The target was an SCP2 domain-containing protein from Paracoccaceae.

Target sequence: MSAILEHAVARLSQKIAKFDGVIKFSIIDEGEILLDQKGVRIEGGPSQATLTASADVFEKILLSELNAMTAYMSGKLQINGDMSVVMRLARALSA

Starting minibinder sequence: SNAIEKLDGLPLEEQVTELQKLVFARTNEYKKTKPITKEQIELFEEFIEALITALDAREAGELTDEMVRDLKRAAKKFLKALDEN

Co-folded model of the target and the binder:
Amino acid sequence: MSAILEHAVARLSQKIAKFDGVIKFSIIDEGEILLDQKGVRIEGGPSQATLTASADVFEKILLSELNAMTAYMSGKLQINGDMSVVMRLARALSA
Amino acid sequence: SNAIEKLDGLPLEEQVTELQKLVFARTNEYKKTKPITKEQIELFEEFIEALITALDAREAGELTDEMVRDLKRAAKKFLKALDEN
Repeated sequence: MSAILEHAVARLSQKIAKFDGVIKFSIIDEGEILLDQKGVRIEGGPSQATLTASADVFEKILLSELNAMTAYMSGKLQINGDMSVVMRLARALSA
Repeated sequence: SNAIEKLDGLPLEEQVTELQKLVFARTNEYKKTKPITKEQIELFEEFIEALITALDAREAGELTDEMVRDLKRAAKKFLKALDEN
């Protein structure tokens, strides 16, 4: 439905195909994307951790124009849930 | 109080996990009520770099006492910067 969500799924899928854990990306005013062992898709539901930000913030993080930890510290990125799962995601995306 | 020093009795691998949990819990509480300073961001990034180094080494079975000491030092510097504000 949302072109922004479809673009986010495509871009995130290029960086990580699947993940040993359940991460939800909540894009403010757009919707939710789920990443797990099945891949990346537009889907809500339970997760081990939820990352919340605007589409612009997520875009800048994926383009390496904004450091994710700087965004977290400044409140532009909200992280809720299991931080160990989030750190595993951060390491996977750094590879 | 000496939350970081209480970890000394744990295996090195568990100390990394507990340091991660401690720093993020304190950061989340601090952020609820106070603005973040440039110094705090810089120290947090240093902690994150040390944490990633330790996590990678743990995964490879190569975690050392020195890496954990460096991680503790980074955590202490950051937490002190939170307490001073």

All structures were computed models, and all effects on binding were predicted from them rather than measured.

The first candidate introduced K31->I, E45->R, I48->P and E59->D into the starting design, the initial incumbent, and sharply lowered predicted binding. Binder K31 had hydrogen-bonded to the backbone of target Y72 and binder E45 to target T70, while binder I48 lay against target M69. No reliable complex emerged. Proline within the third helix was a plausible cause, although its effect was not isolated.

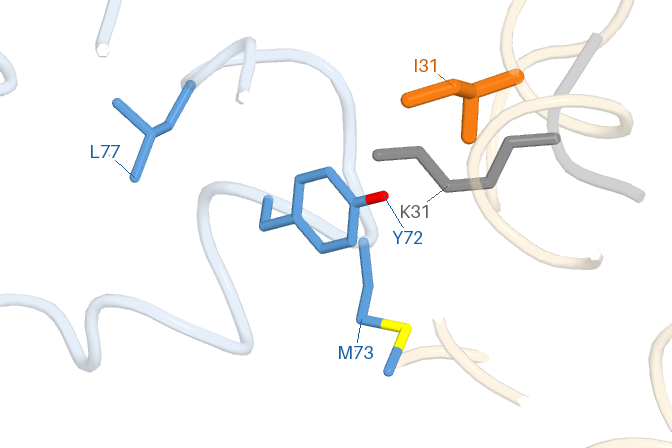
Binder mutation K31->I, with the old side chain in gray, the new one in orange and target Y72, M73 and L77 in blue. Throughout, dashed lines are the polar contacts of just the one model drawn; the description keeps to bonds found in a majority of the models.

The predicted affinity conferred by F24->Y and D56->S trailed far behind that of the incumbent. Binder F24 had rested on target Y72, M83 and M87, and binder D56 had formed a salt bridge with target R91. The mutations added a hydroxyl at a hydrophobic contact and removed a complementary charge, but the new geometry was uncertain.

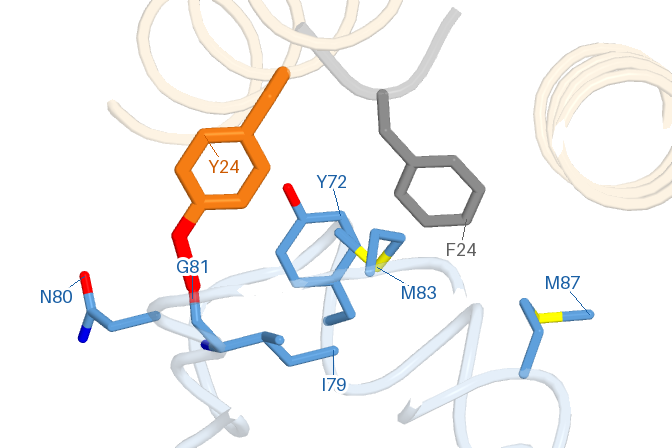
Binder F24->Y beside target Y72, I79, M83 and M87.

With N28->K and K31->F introduced, the computed affinity fell steeply. Both original residues, in the binder's second helix, had hydrogen-bonded to target Y72. Phenylalanine cannot reproduce the bond made by a lysine side chain, but without a dependable model of this complex, lost hydrogen bonding remained an inference.

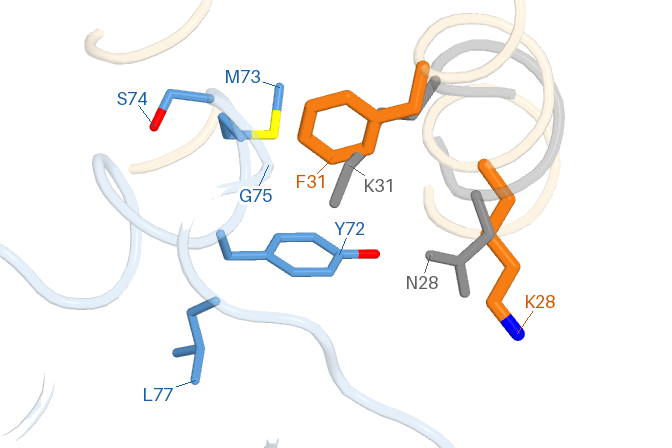
Binder N28->K and K31->F near target Y72, M73 and S74.

With F24->V, K31->F, F44->L and F78->L, the binder was expected to bind far less tightly. The original phenylalanines had together covered target M69, Y72, M73, M83 and M87. Smaller side chains may have left this surface poorly filled, though the candidate could not be placed with confidence.

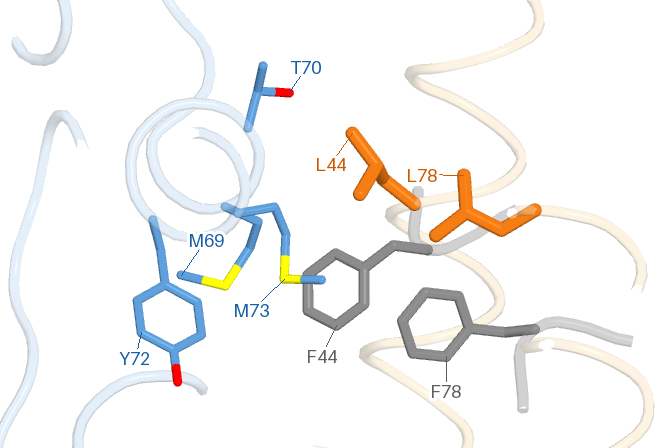
Binder F44->L and F78->L with target M69, T70, Y72 and M73.

Were F24->W and D56->E made, recognition of the target was predicted to deteriorate. Binder W24 kept target Y72 and M83 but reached I79 in place of M87, and the longer E56 touched target R91 without a salt bridge. Binder Q20 also lost its hydrogen bond to target S84, suggesting that even conservative enlargements could disturb the fit.

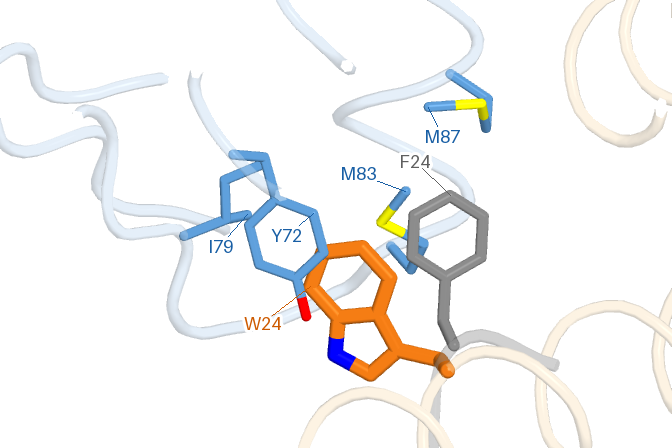
Binder F24->W among target Y72, I79, M83 and M87.

Here F24->Y, made alone, lowered predicted binding. No trustworthy arrangement showed what became of the packing against target Y72, M83 and M87, but the added hydroxyl was evidently unfavorable even with binder D56 intact.

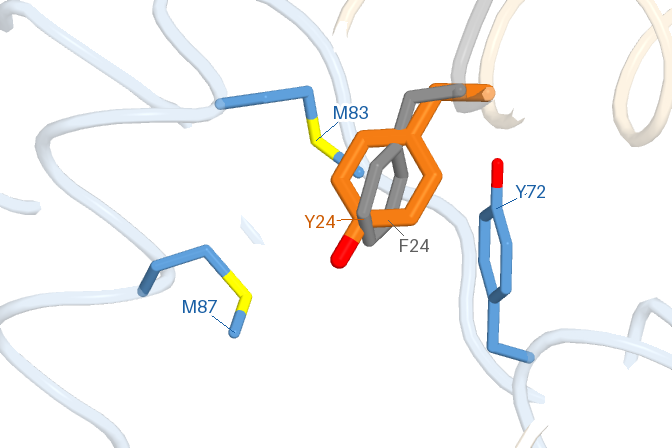
Binder F24->Y with target Y72, M83 and M87.

The modelled affinity conferred by F24->L, I36->W, I41->Y and I52->R fell short of the incumbent's. Binder I36 and I41 had contacted target M73, and binder I52 had contacted target M87. Bulk or charge beside these methionines, or loss of the binder's F24 ring, could have been responsible, but the binding mode was unresolved.

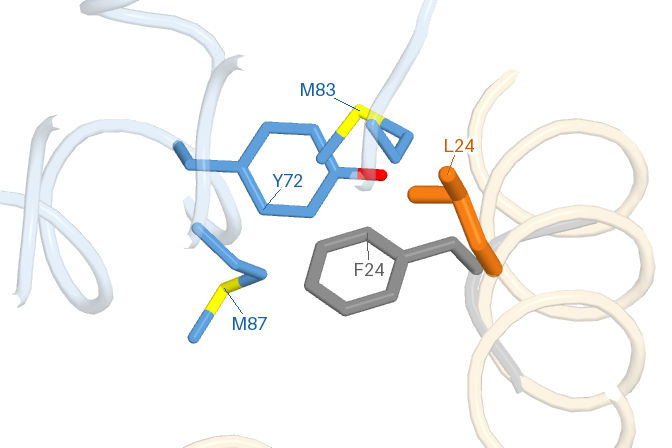
Binder F24->L, overlaid on the earlier design's pose, with target Y72, M83 and M87.

With F24->R and E45->G introduced, predicted affinity dropped greatly. Arginine brought charge to a hydrophobic contact, while glycine removed the side chain bonded to target T70 and may have loosened the binder's third helix. No credible complex was available to distinguish these effects.

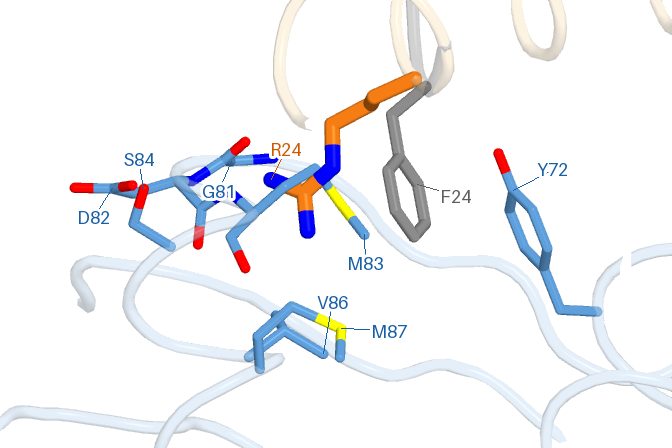
Binder F24->R, overlaid on the earlier design's pose, near target Y72, M83, S84 and M87.

With N28->R and I36->W, the binder was expected to bind less tightly. In the binder's loop, W36 kept its contact with target M73 and added a hydrogen bond to that residue's backbone. However, R28 only grazed target Y72, to which N28 had been bonded, and binder Q20 lost its bonds to target M83 and S84. A new bond from binder T27 to target Y72 apparently did not compensate.

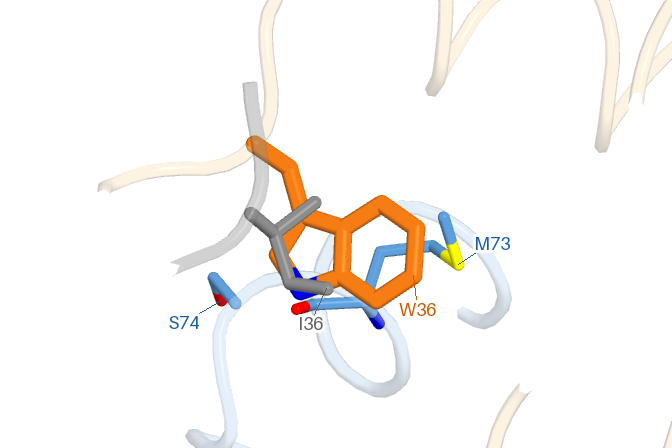
Binder I36->W beside target M73 and S74.

Were N28->E made, recognition was predicted to improve greatly, and this candidate became the incumbent. Binder E28 preserved the hydrogen bond to target Y72 and also packed against it, although binder Q20 lost its bond to the backbone of target M83. Glutamate probably combined useful reach with a good acceptor for the tyrosine hydroxyl, which the lysine and arginine tried earlier lacked.

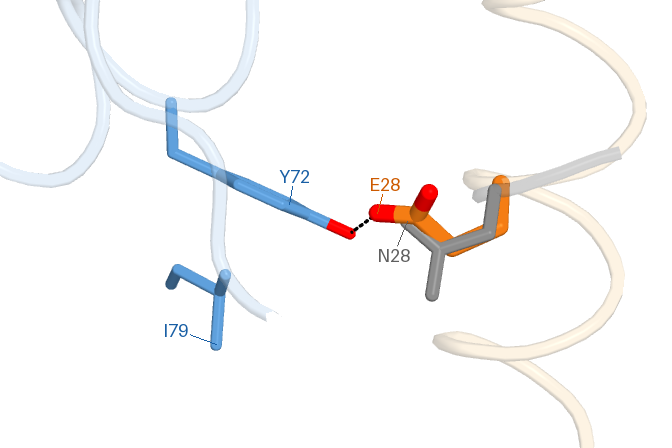
Binder N28->E with target Y72 and I79.

Here F24->Y, now alongside E28, strongly lowered computed binding. The tyrosine hydrogen-bonded to the backbone of target I79 but gave up contact with target M87, and binder Q20 lost its bond to target S84. Accommodating the hydroxyl may have drawn the ring out of a better position.

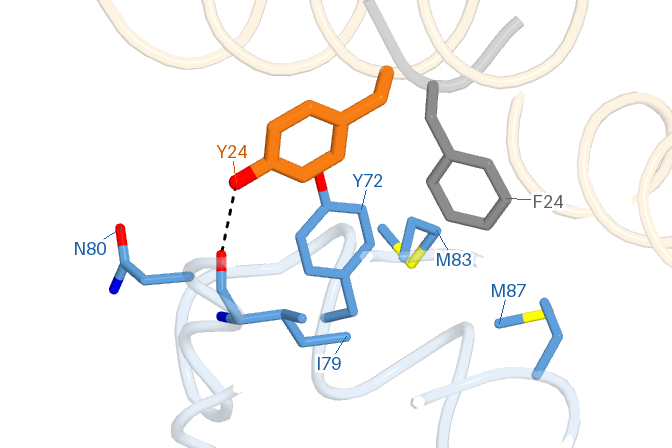
Binder F24->Y near target Y72, I79, M83 and M87.

The predicted affinity conferred by I36->V and E59->D exceeded that of the incumbent, and both mutations were carried forward. Each shortened a side chain while keeping its interaction: V36 still lay against target M73, and D59 retained the salt bridge that E59 had by then formed with target R91. The backbone of binder L55 gained a hydrogen bond to R91, perhaps reflecting a closer fit, although the like charge of binder R58 also came near that arginine.

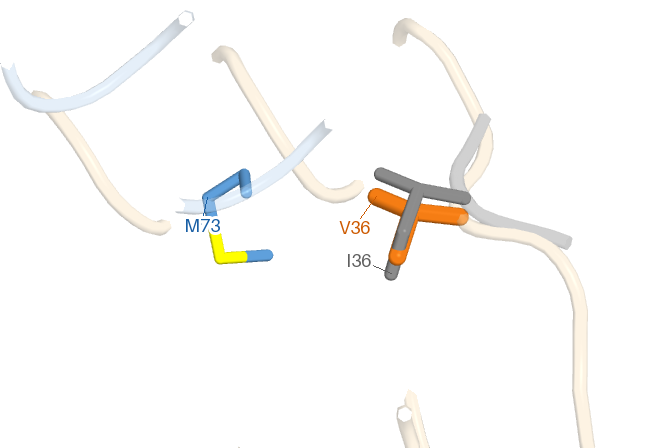
Binder I36->V beside target M73.

With Q20->N and E45->H introduced, modelled affinity held roughly steady, and the incumbent was retained. The shorter N20 lost the hydrogen bond to target S84, whereas H45 kept the bond to target T70 and added contact with target N67. These changes may have offset each other, or each may have mattered little.

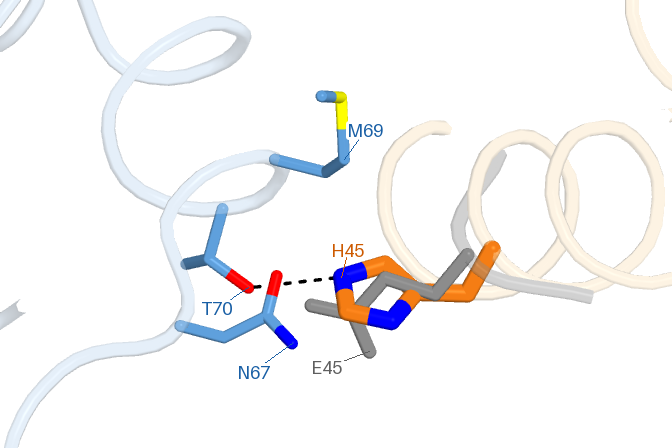
Binder E45->H with target N67, M69 and T70.

With F24->Y made in this incumbent, the binder was expected to bind much less tightly. Tyrosine again traded contact with target M87 for a bond to the backbone of target I79. Binder I52 also parted from M87, and binder Q20 lost its bond to target S84, supporting the inference that the new bond came at the expense of the surrounding fit.

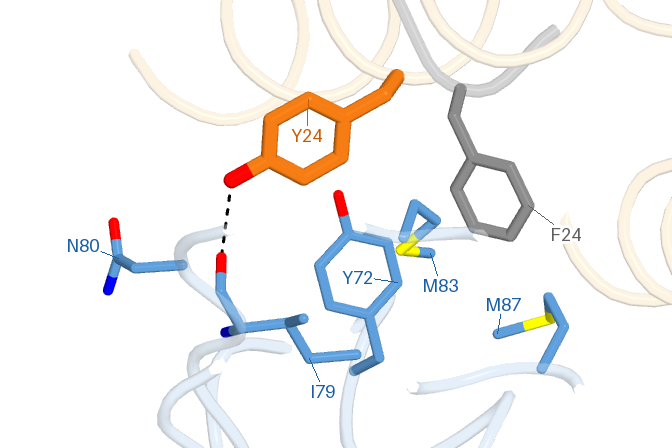
Binder F24->Y among target Y72, I79, N80, M83 and M87.

Were V36->A, L51->A, L55->H and D56->L made, recognition was predicted to deteriorate severely. Binder A36 still reached target M73, but A51 scarcely met target M87, and H55 left target M87 and R91 for S84. Binder L56 could not maintain the salt bridge with R91. The damage therefore probably arose in the third helix.

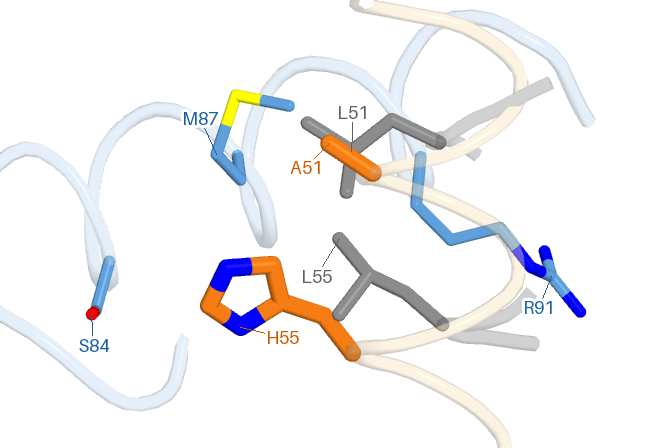
Binder L51->A and L55->H with target S84, M87 and R91.

Here E13->S, T17->D, F44->H and E45->Q together raised predicted binding, and all were kept in the new incumbent. Binder H44 packed against target M69, Y72 and M73 as phenylalanine had, Q45 lost the bond to target T70, and positions 13 and 17 made no persistent contact before or after. Binder Q20 moved its hydrogen bond from target S84 to the M83 backbone, and binder R58 no longer lay close to target R91. Reduced repulsion may have helped, but the contacts did not clearly explain the gain.

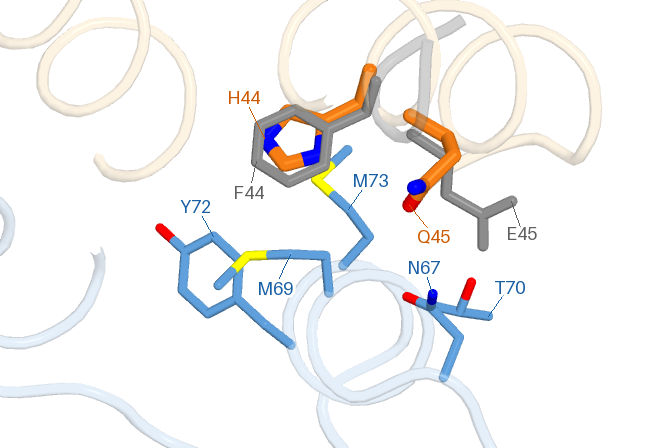
Binder F44->H and E45->Q near target N67, M69, T70, Y72 and M73.

The computed affinity conferred by Q20->I, Q45->L, L51->M and D56->E lay far below the incumbent's. Binder L45 gained contact with target M69 and binder M51 stayed against target M87, but I20 lost the bond to the backbone of target M83. As before, E56 failed to reproduce the salt bridge with target R91. The polar losses plausibly outweighed the added hydrophobic contact.

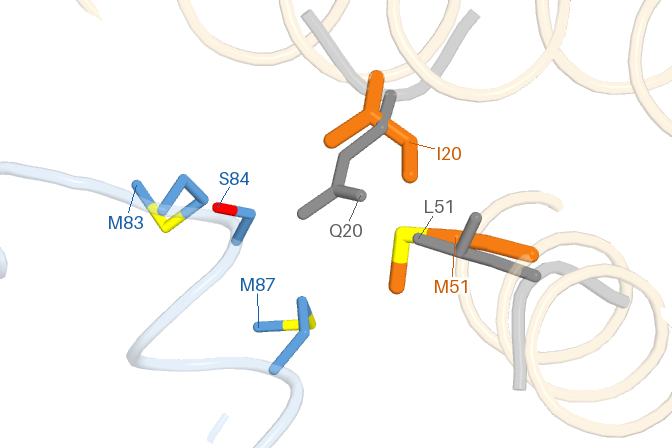
Binder Q20->I and L51->M with target M83, S84 and M87.

With I52->S introduced, predicted affinity was essentially unchanged, and the mutation was not adopted. Isoleucine had rested on target M87 and R91, whereas serine merely brushed R91. Binder L55 regained contact with M87 and may have made up the difference.

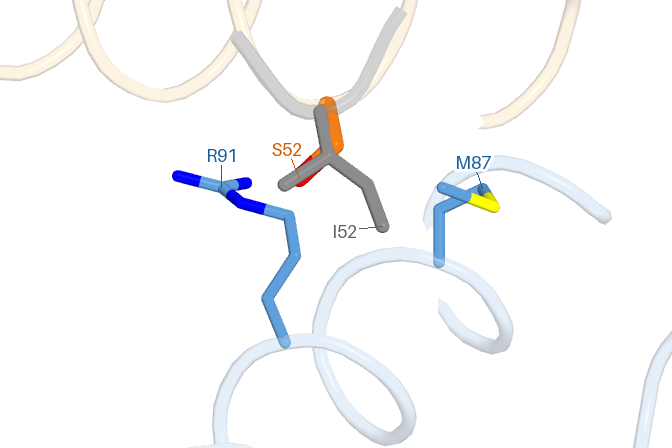
Binder I52->S beside target M87 and R91.

The best design overall carried E13->S, T17->D, N28->E, I36->V, F44->H, E45->Q and E59->D. Its interface was modelled with confidence, and it was predicted to bind far better than the starting design.

Final sequence: SNAIEKLDGLPLSEQVDELQKLVFARTEEYKKTKPVTKEQIELHQEFIEALITALDARDAGELTDEMVRDLKRAAKKFLKALDEN

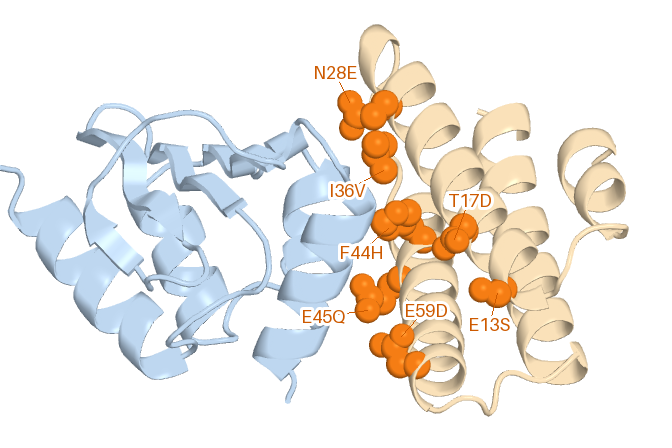
The whole final complex, with the target in pale blue, the binder in pale orange and the side chains that differ from the start as orange spheres.

The predictions favored a binder that covered the target's methionines and secured Y72 and R91 with polar side chains. The clearest preferences, each isolated by a single mutation, were for glutamate at binder position 28, against target Y72, and for phenylalanine over tyrosine at position 24, against target M83. In the best model, binder Q20 and K31 hydrogen-bonded to the target backbone, and binder T27, V36, H44 and F78 surrounded target M73. The aliphatic binder residues I48, L51 and I52 covered target M87, although position 52 tolerated serine, while binder L55 and the short acids D56 and D59 held target R91.

Every candidate that replaced binder F24 was disfavored, even when it gained a hydrogen bond. The predictions also weighed against a basic residue at binder position 28, replacement of K31 or D56 (even by glutamate at 56), and proline or glycine in the third helix, though less conclusively, because those changes were only examined alongside others.